The starting design was an antibody Fv modelled against a B12-binding domain-containing protein. Its heavy chain (HC) lay across two helices of the target, and its light chain (LC) met an adjoining acidic loop and the start of the target chain.

Target: MKSKIRILIGKPGLDGHDRGAKIVARCLRDAGFEVIYTGLHQTPEMIVNTAIQEDVDAIGLSILSGAHNHLFPEVIRLLKENNAHDIKLFGGGIIPEDEITQLKKLGVAQIFTPGTDTRDIVEWVKNNVG

Starting design: VH: QVQLQESGPGLVKPSETLSLTCTVSGFPQGRPVPHWVRQAPGKGLEWLGVIYYEDLAYYNTPFTSRLTISVDTSKNQFSLKLSSVTAADTAVYYCARLYDGGLSHWGQGTLVTVSS VL: EIVLTQSPDFQSVTPKEKVTITCRASQSVDYRLHWYQQKPDQSPKLLIKHASTLISGIPSRFSGSGSGTDFTLTINSLEAEDAATYYCQQRYSRQWTFGQGTKLEIK

Here is the predicted structure of the unmutated complex.
């Protein structure tokens, strides 16, 4: 019997817009995943600590603030410091293509653009997490 | 490299408050997240709780009315207070850091005896 | 509350023998089960995370297996230093629990 994939969805920083994150969280939950949504205004440290405590398989970051070049690397650093980099990191937001390439080199497993169908996110998780 | 050390009184009277401090040193970067675990003499391990950030704490259910865990982030000091103690609270109290997928860094433990 | 029941409670063993300790959960914890070793008058030491992943620095004679409700810790070719009490722990629920412990003693 396959174990149920656990995913933390977080909105780090001062971004007050969580509608997209809630939609993604609901779609993942409807697809049979266990989803933990941290709410707004979480620090990278709070997100990583919660992810480790809840023993998640992946972290999804929803970033609309333009702070992706700071927030993704900080989460990666904290995961590495806790020897928890086996937790996959993915995310979404308005991110230029060349910056997506750089974030993937740092260890971000996937970045989705705002136009991405949530079913494609679900399929990516099914095929790449766990 | 990472070191955790528990300190506090070794003897506490019944009905009083047990108060312990965990001091964390030697961690490279990030914020430590110590858990509190206790072990009564000759018995097994019992998880008590954790504090993630200054106001985000989780407690084992039997202790929610008596247990307070707090942190002073400027000193990397974590405190445990257990009120209304009885002889059943006699135990070695540990603080431990969640790292590498589990509680991999433990303090030496401190015995607290509850006795008149 | 998820109850973890270990078996046996106590075992007297001869060096170089294979030792098997079991942990049964009252409900599924998937693979979110961990093993600790505690020697007398010492703090617990993490051996295995996620049922089967050996922690760095732990001897390869230790291994773990299982998922769901039934888990096993195995020590291949026991050494005298392995005399200790062993605990399983689940991190599936936020209310973390430990098994009652299995004490291994060298004959």
């Amino acid at each position: 019997m396959k174990s149920k994939i656990r995913i933390l969805i977080g909105k780090p920083g001062l971004d007050g817009h969580d509608r997209g994150a809630k939609i993604v969280a609901r779609c993942l939950r409807d697809a049979g995943f266990e989803v933990i949504y941290t709410g707004l205004h979480q620090t990278p440290e709070m997100i990583v600590n919660t992810a480790i405590q809840e023993d998640v398989d992946a972290i999804g970051l929803s970033i609309l603030s333009g702070a992706h070049n700071h927030l993704f690397p900080e989460v990666i650093r904290l995961l590495k410091e806790n020897n928890a980099h086996d937790i996959k990191l993915f995310g979404g937001g308005i991110i230029p293509e060349d910056e997506i390439t750089q974030l993937k080199k740092l260890g971000v497993a996937q970045i989705f653009t705002p136009g991405t169908d949530t079913r494609d996110i679900v399929e990516w998780v099914k095929n790449n997490v766990g | 490299q990472v070191q955790l050390q528990e300190s506090g009184p070794g003897l506490v009277k019944p009905s009083e408050t047990l108060s312990l401090t965990c001091t964390v040193s030697g961690f490279p970067q990030g914020r430590p997240v110590p858990h509190w675990v206790r072990q009564a003499p000759g018995k097994g391990l019992e998880w008590l709780g954790v504090i993630y950030y200054e106001d985000l704490a989780y407690y084992n259910t039997p202790f929610t009315s008596r247990l307070t865990i707090s942190v002073d982030t400027s000193k990397n000091q974590f405190s445990l207070k257990l009120s209304s103690v009885t002889a059943a609270d006699t135990a070695v109290y540990y603080c431990a850091r969640l790292y590498d997928g589990g509680l991999s860094h433990w303090g030496q433990g401190t015995l607290v005896t509850v006795s008149s | 509350e998820i109850v973890l029941t270990q078996s046996p409670d106590f075992q007297s063993v001869t060096p170089k023998e294979k030792v098997t300790i079991t942990c049964r959960a009252s409900q599924s914890v998937d693979y979110r089960l961990h093993w600790y070793q505690q020697k007398p008058d010492q703090s617990p030491k993490l051996l295995i995370k996620h049922a089967s992943t050996l922690i760095s620095g732990i001897p390869s004679r230790f291994s773990g297996s299982g998922s769901g409700t039934d888990f096993t810790l195995t020590i291949n070719s026991l050494e005298a230093e392995d005399a200790a009490t062993y605990y399983c722990q689940q991190r599936y629920s936020r209310q973390w629990t430990f098994g009652q412990g299995t004490k291994l003693e060298i004959k």

Numbering runs sequentially along each chain shown, not by an antibody scheme. All structures and binding changes here are computational predictions, not observations.

HC His35 and Tyr52 hydrogen-bonded to target Gln53, while CDR-H3 held target Asn82 and Asn83. LC Arg32, His50 and Arg91 converged on target Asp55.

Round 1 set LC histidine 50 to alanine against the starting design, and predicted binding strongly favored the start. The CDR-L2 histidine had hydrogen-bonded to target Asp55, which alanine's side chain cannot do. That loss may explain the result, but the variant could not be placed reliably on the target, so its contacts were unknown. The start remained the parent sequence.

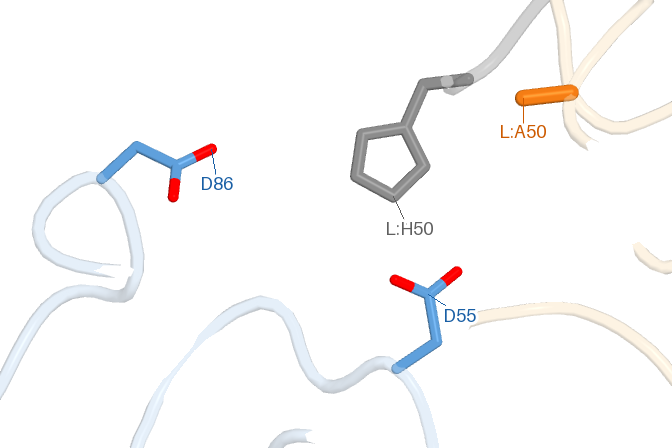
LC histidine 50 (gray) to alanine (orange), with target Asp55 and Asp86 in blue. Each close-up shows one of several predicted models, with close polar atoms joined by dashes; a bond that most other predictions lack is treated as absent in the text.

In round 2, changing HC tyrosine 52 to isoleucine was predicted to tighten binding. This CDR-H2 position still lay against target Asn49 and Gln53, but exchanged its hydrogen bond to Gln53 for one from its backbone to Asn49. HC Tyr58 gained a hydrogen bond to target Glu54, and HC Leu98 met target Gln53 as LC Trp96 left it. The smaller side chain may have let its neighbors settle better. The substitution was kept.

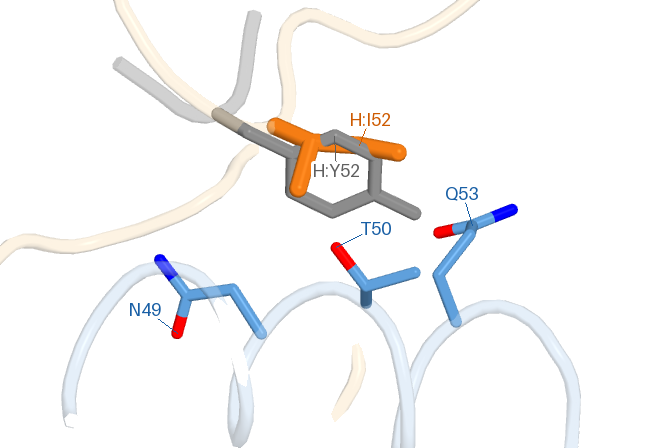
HC tyrosine 52 to isoleucine, with target Asn49, Thr50 and Gln53.

With HC glycine 101 to arginine, in round 3, modelled binding was stronger than in the parent sequence. Glycine had made no lasting contact from CDR-H3. Arginine formed salt bridges with target Asp55 and Asp86 and rested against Ile87, its length and positive charge apparently suiting this acidic patch. It was carried forward.

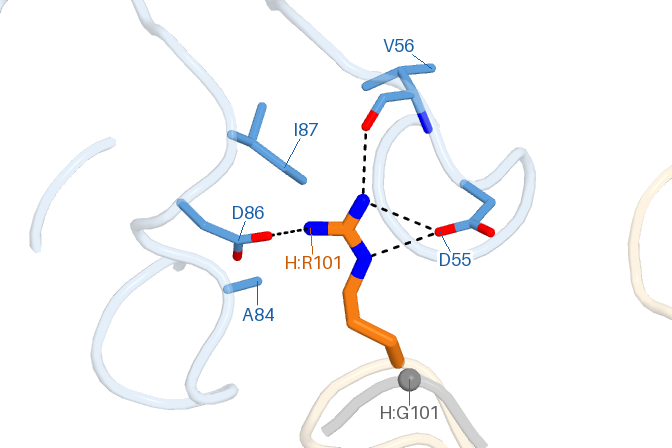
HC glycine 101 to arginine, with target Asp55, Asp86 and Ile87.

In round 4, LC arginine 32 to lysine performed on par with the parent sequence in the model. The CDR-L1 lysine kept the salt bridge and backbone hydrogen bond to target Asp55 and stayed near the like-charged target Arg6. It lost the bridge to target Asp57, which therefore seemed dispensable. Arginine stayed.

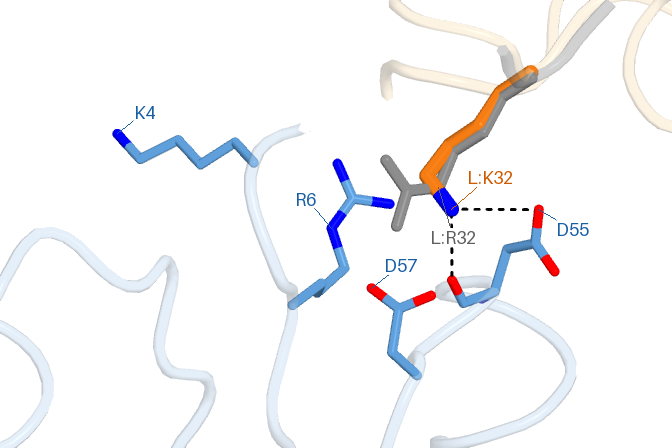
LC arginine 32 to lysine, with target Arg6, Asp55 and Asp57.

Round 5 compared HC proline 28 to serine with the parent sequence, and predicted binding was a tie. Neither residue engaged the target consistently from this CDR-H1 position, and proline was retained.

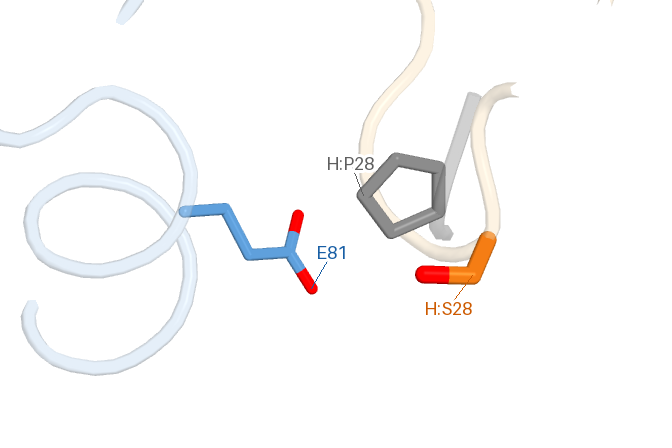
HC proline 28 to serine, with target Glu81.

In round 6, HC glutamine 29 to glutamate was expected to leave binding about the same. The CDR-H1 glutamine had only grazed target Arg77 and Glu81. Glutamate put a like charge near Glu81, perhaps tolerated because the contact was so loose. It was not adopted.

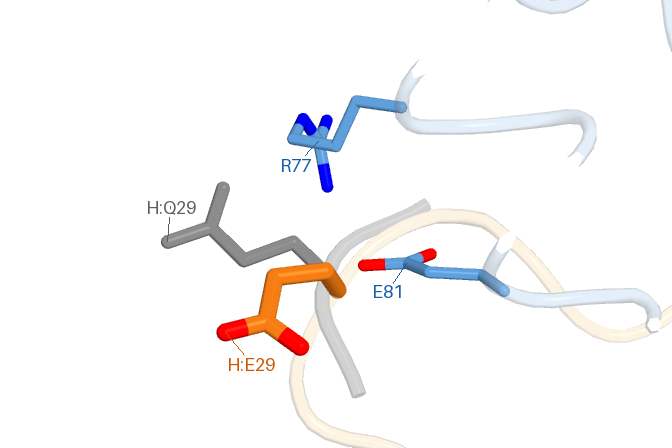
HC glutamine 29 to glutamate, with target Arg77 and Glu81.

With HC proline 32 to methionine, in round 7, computed binding was stronger than in the parent sequence. Proline had made no stable contact, and methionine only brushed target Asn49. Elsewhere in CDR-H1, however, HC Phe27 came against target Glu81 and the HC Gly30 backbone hydrogen-bonded to target Asn49, although HC Arg31 approached the like-charged target Arg77. Removing proline's backbone constraint may have let the loop fit better. Methionine joined the parent sequence.

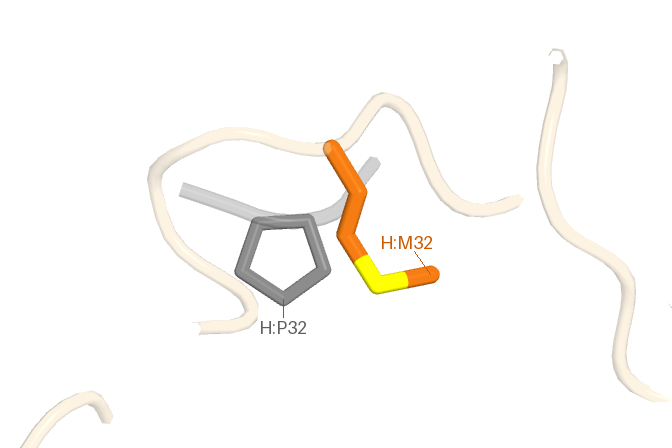
HC proline 32 to methionine, with no target residue near enough to draw.

In round 8, LC tyrosine 92 to aspartate was predicted to perform about as well as the parent sequence. The CDR-L3 backbone kept its hydrogen bond to target Arg6, and aspartate added a salt bridge there. The cost of stripping water from the charges may have offset that gain. Tyrosine stayed.

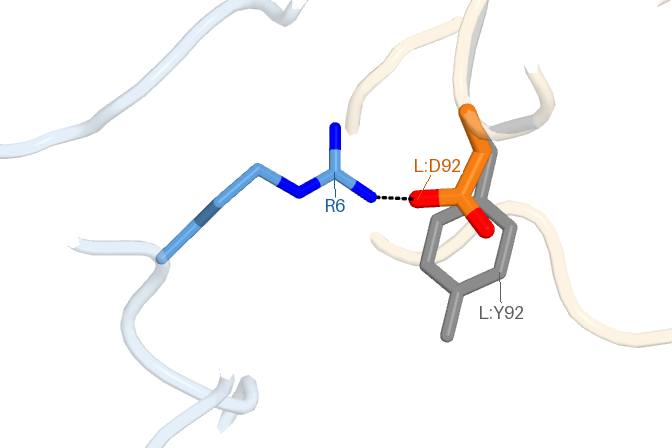
LC tyrosine 92 to aspartate, with target Arg6.

Round 9 tested HC arginine 101 to glutamate, and the parent sequence held a large predicted advantage. The salt bridges to target Asp55 and Asp86 gave way to a negative charge beside both, making repulsion the likely cause. HC Phe27, Gly30 and Val33 also lost contacts, suggesting that the disturbance spread to CDR-H1. Arginine was retained.

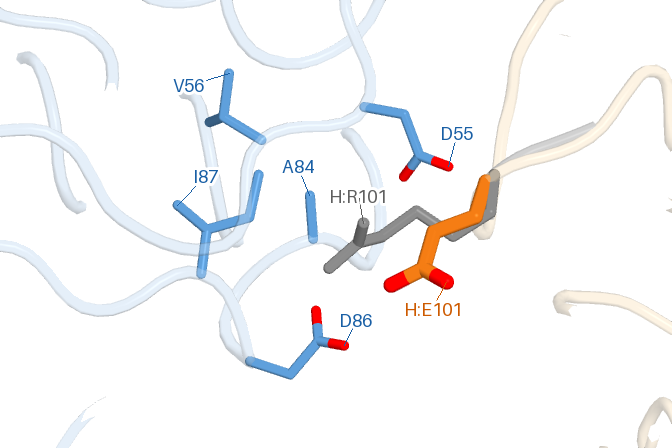
HC arginine 101 to glutamate, with target Asp55, Asp86 and Ile87.

In round 10, changing LC arginine 91 to isoleucine made no clear difference to modelled binding. The CDR-L3 arginine had formed a salt bridge with target Asp55 and hydrogen bonds to the target backbone at Ile52 and Gln53. Isoleucine merely leaned on Asp55. New packing, of HC Arg101 with target Ala84 and LC Trp96 with target Gln53, may have compensated. The parent sequence stood.

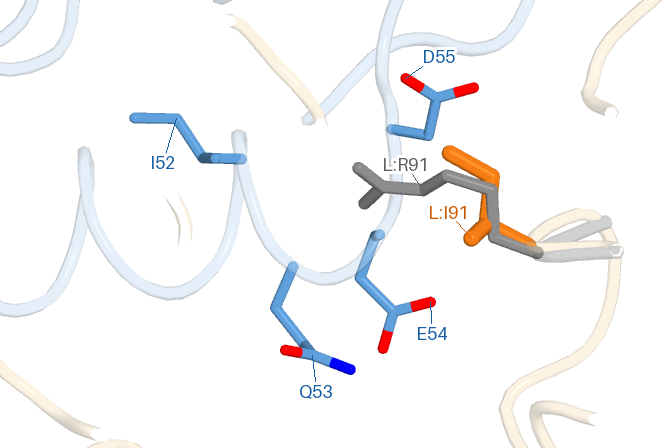
LC arginine 91 to isoleucine, with target Ile52, Gln53, Glu54 and Asp55.

With HC tyrosine 99 to glutamate, in round 11, predicted binding was far weaker than in the parent sequence. Both CDR-H3 residues lay against target Asn82 and Asn83, so the local contacts did not explain it. HC Gly30, Val33 and Leu98 lost contacts with target Asn49, Ile52 and Gln53, respectively, possibly because the added negative charge shifted the binder on this acidic surface. The substitution was dropped.

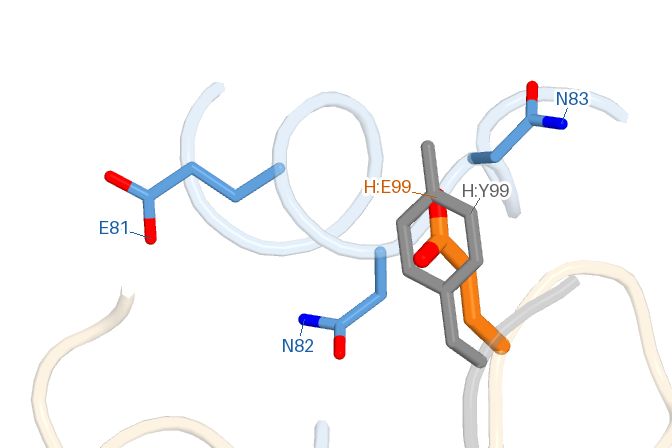
HC tyrosine 99 to glutamate, with target Glu81, Asn82 and Asn83.

In round 12, HC arginine 31 to asparagine ran level with the parent sequence in the predictions. This CDR-H1 position still touched target Leu78, but its salt bridge to target Glu81 became a hydrogen bond, and HC Gly30 lost its bond to target Asn49. Relief from the like charge of target Arg77 may have balanced these losses. Arginine stayed.

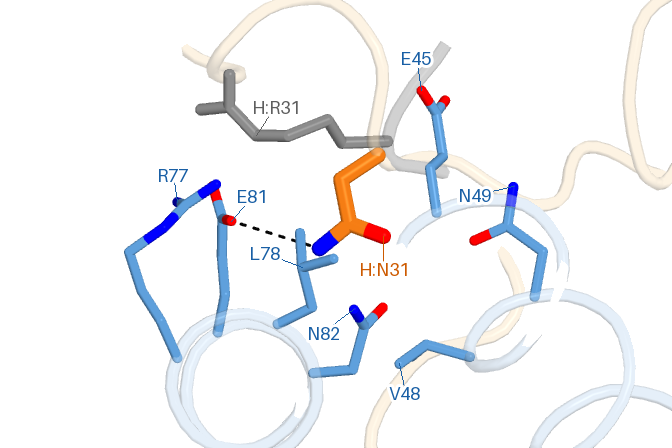
HC arginine 31 to asparagine, with target Glu45, Arg77, Leu78 and Glu81.

Round 13 set HC tyrosine 99 to alanine against the parent sequence, giving a computed tie. Alanine kept contact with target Asn82 but not Asn83. The ring thus seemed unnecessary, which pointed to charge as glutamate's problem at this position. Tyrosine was retained.

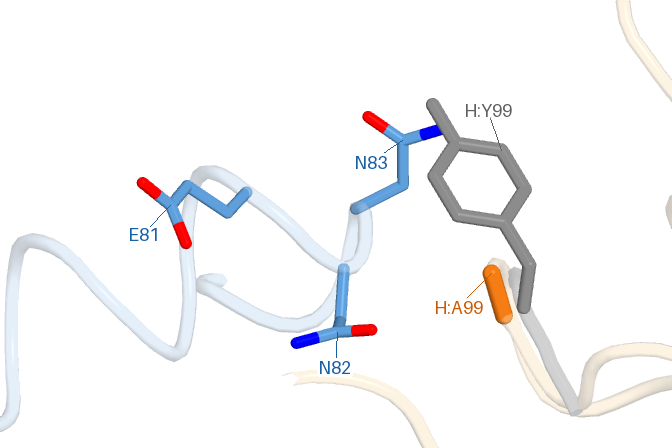
HC tyrosine 99 to alanine, with target Glu81, Asn82 and Asn83.

In round 14, HC tyrosine 58 to arginine was predicted to leave binding essentially unchanged. The CDR-H2 tyrosine had touched target Gln53 and hydrogen-bonded to Glu54. Arginine replaced both contacts with a salt bridge to Glu54, apparently an even trade, and was not adopted.

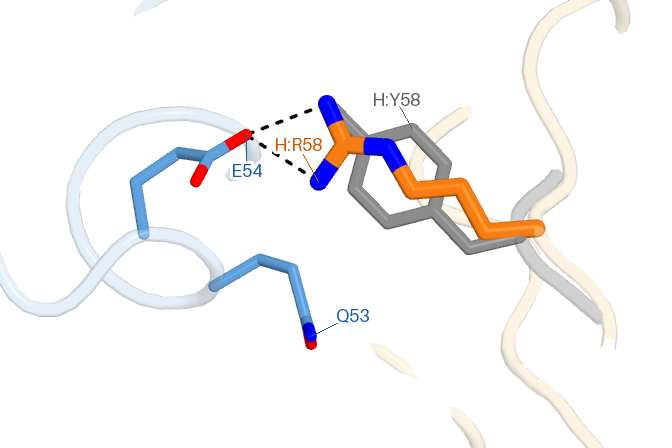
HC tyrosine 58 to arginine, with target Gln53 and Glu54.

The best design combined three HC substitutions: tyrosine 52 to isoleucine, glycine 101 to arginine and proline 32 to methionine. Its predicted binding was far better than the start's, and its interface was modelled with confidence.

Final design: VH: QVQLQESGPGLVKPSETLSLTCTVSGFPQGRMVPHWVRQAPGKGLEWLGVIIYEDLAYYNTPFTSRLTISVDTSKNQFSLKLSSVTAADTAVYYCARLYDRGLSHWGQGTLVTVSS VL: EIVLTQSPDFQSVTPKEKVTITCRASQSVDYRLHWYQQKPDQSPKLLIKHASTLISGIPSRFSGSGSGTDFTLTINSLEAEDAATYYCQQRYSRQWTFGQGTKLEIK

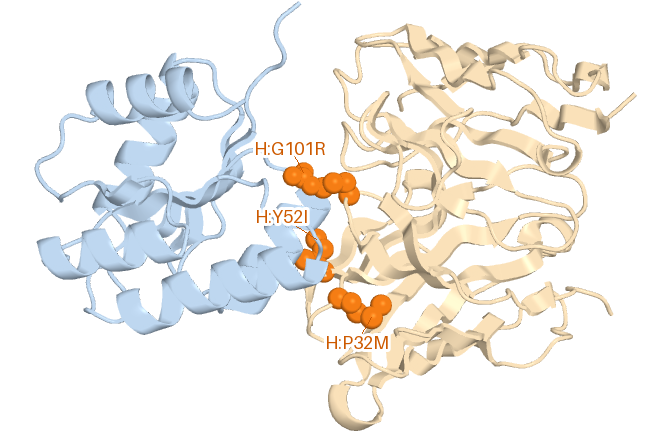
The final complex, with the target pale blue, the binder pale orange and the side chains that differ from the start as orange spheres.

Overall, the predictions favored a long, positive side chain at HC 101, reaching target Asp55 and Asp86, and a hydrogen-bonding histidine at LC 50 beside Asp55. They preferred a compact, hydrophobic isoleucine to tyrosine at HC 52, against target Asn49 and Gln53, and methionine to proline at HC 32, probably for loop shape. HC His35, Arg97 and Asp100 supplied further hydrogen bonds but were never varied. HC 28, 29, 31 and 58 and LC 32, 91 and 92 each tolerated the one alternative tried, and a new salt bridge did not guarantee a gain. The predictions weighed most heavily against alanine at LC 50 and against negative charge at HC 99 or 101.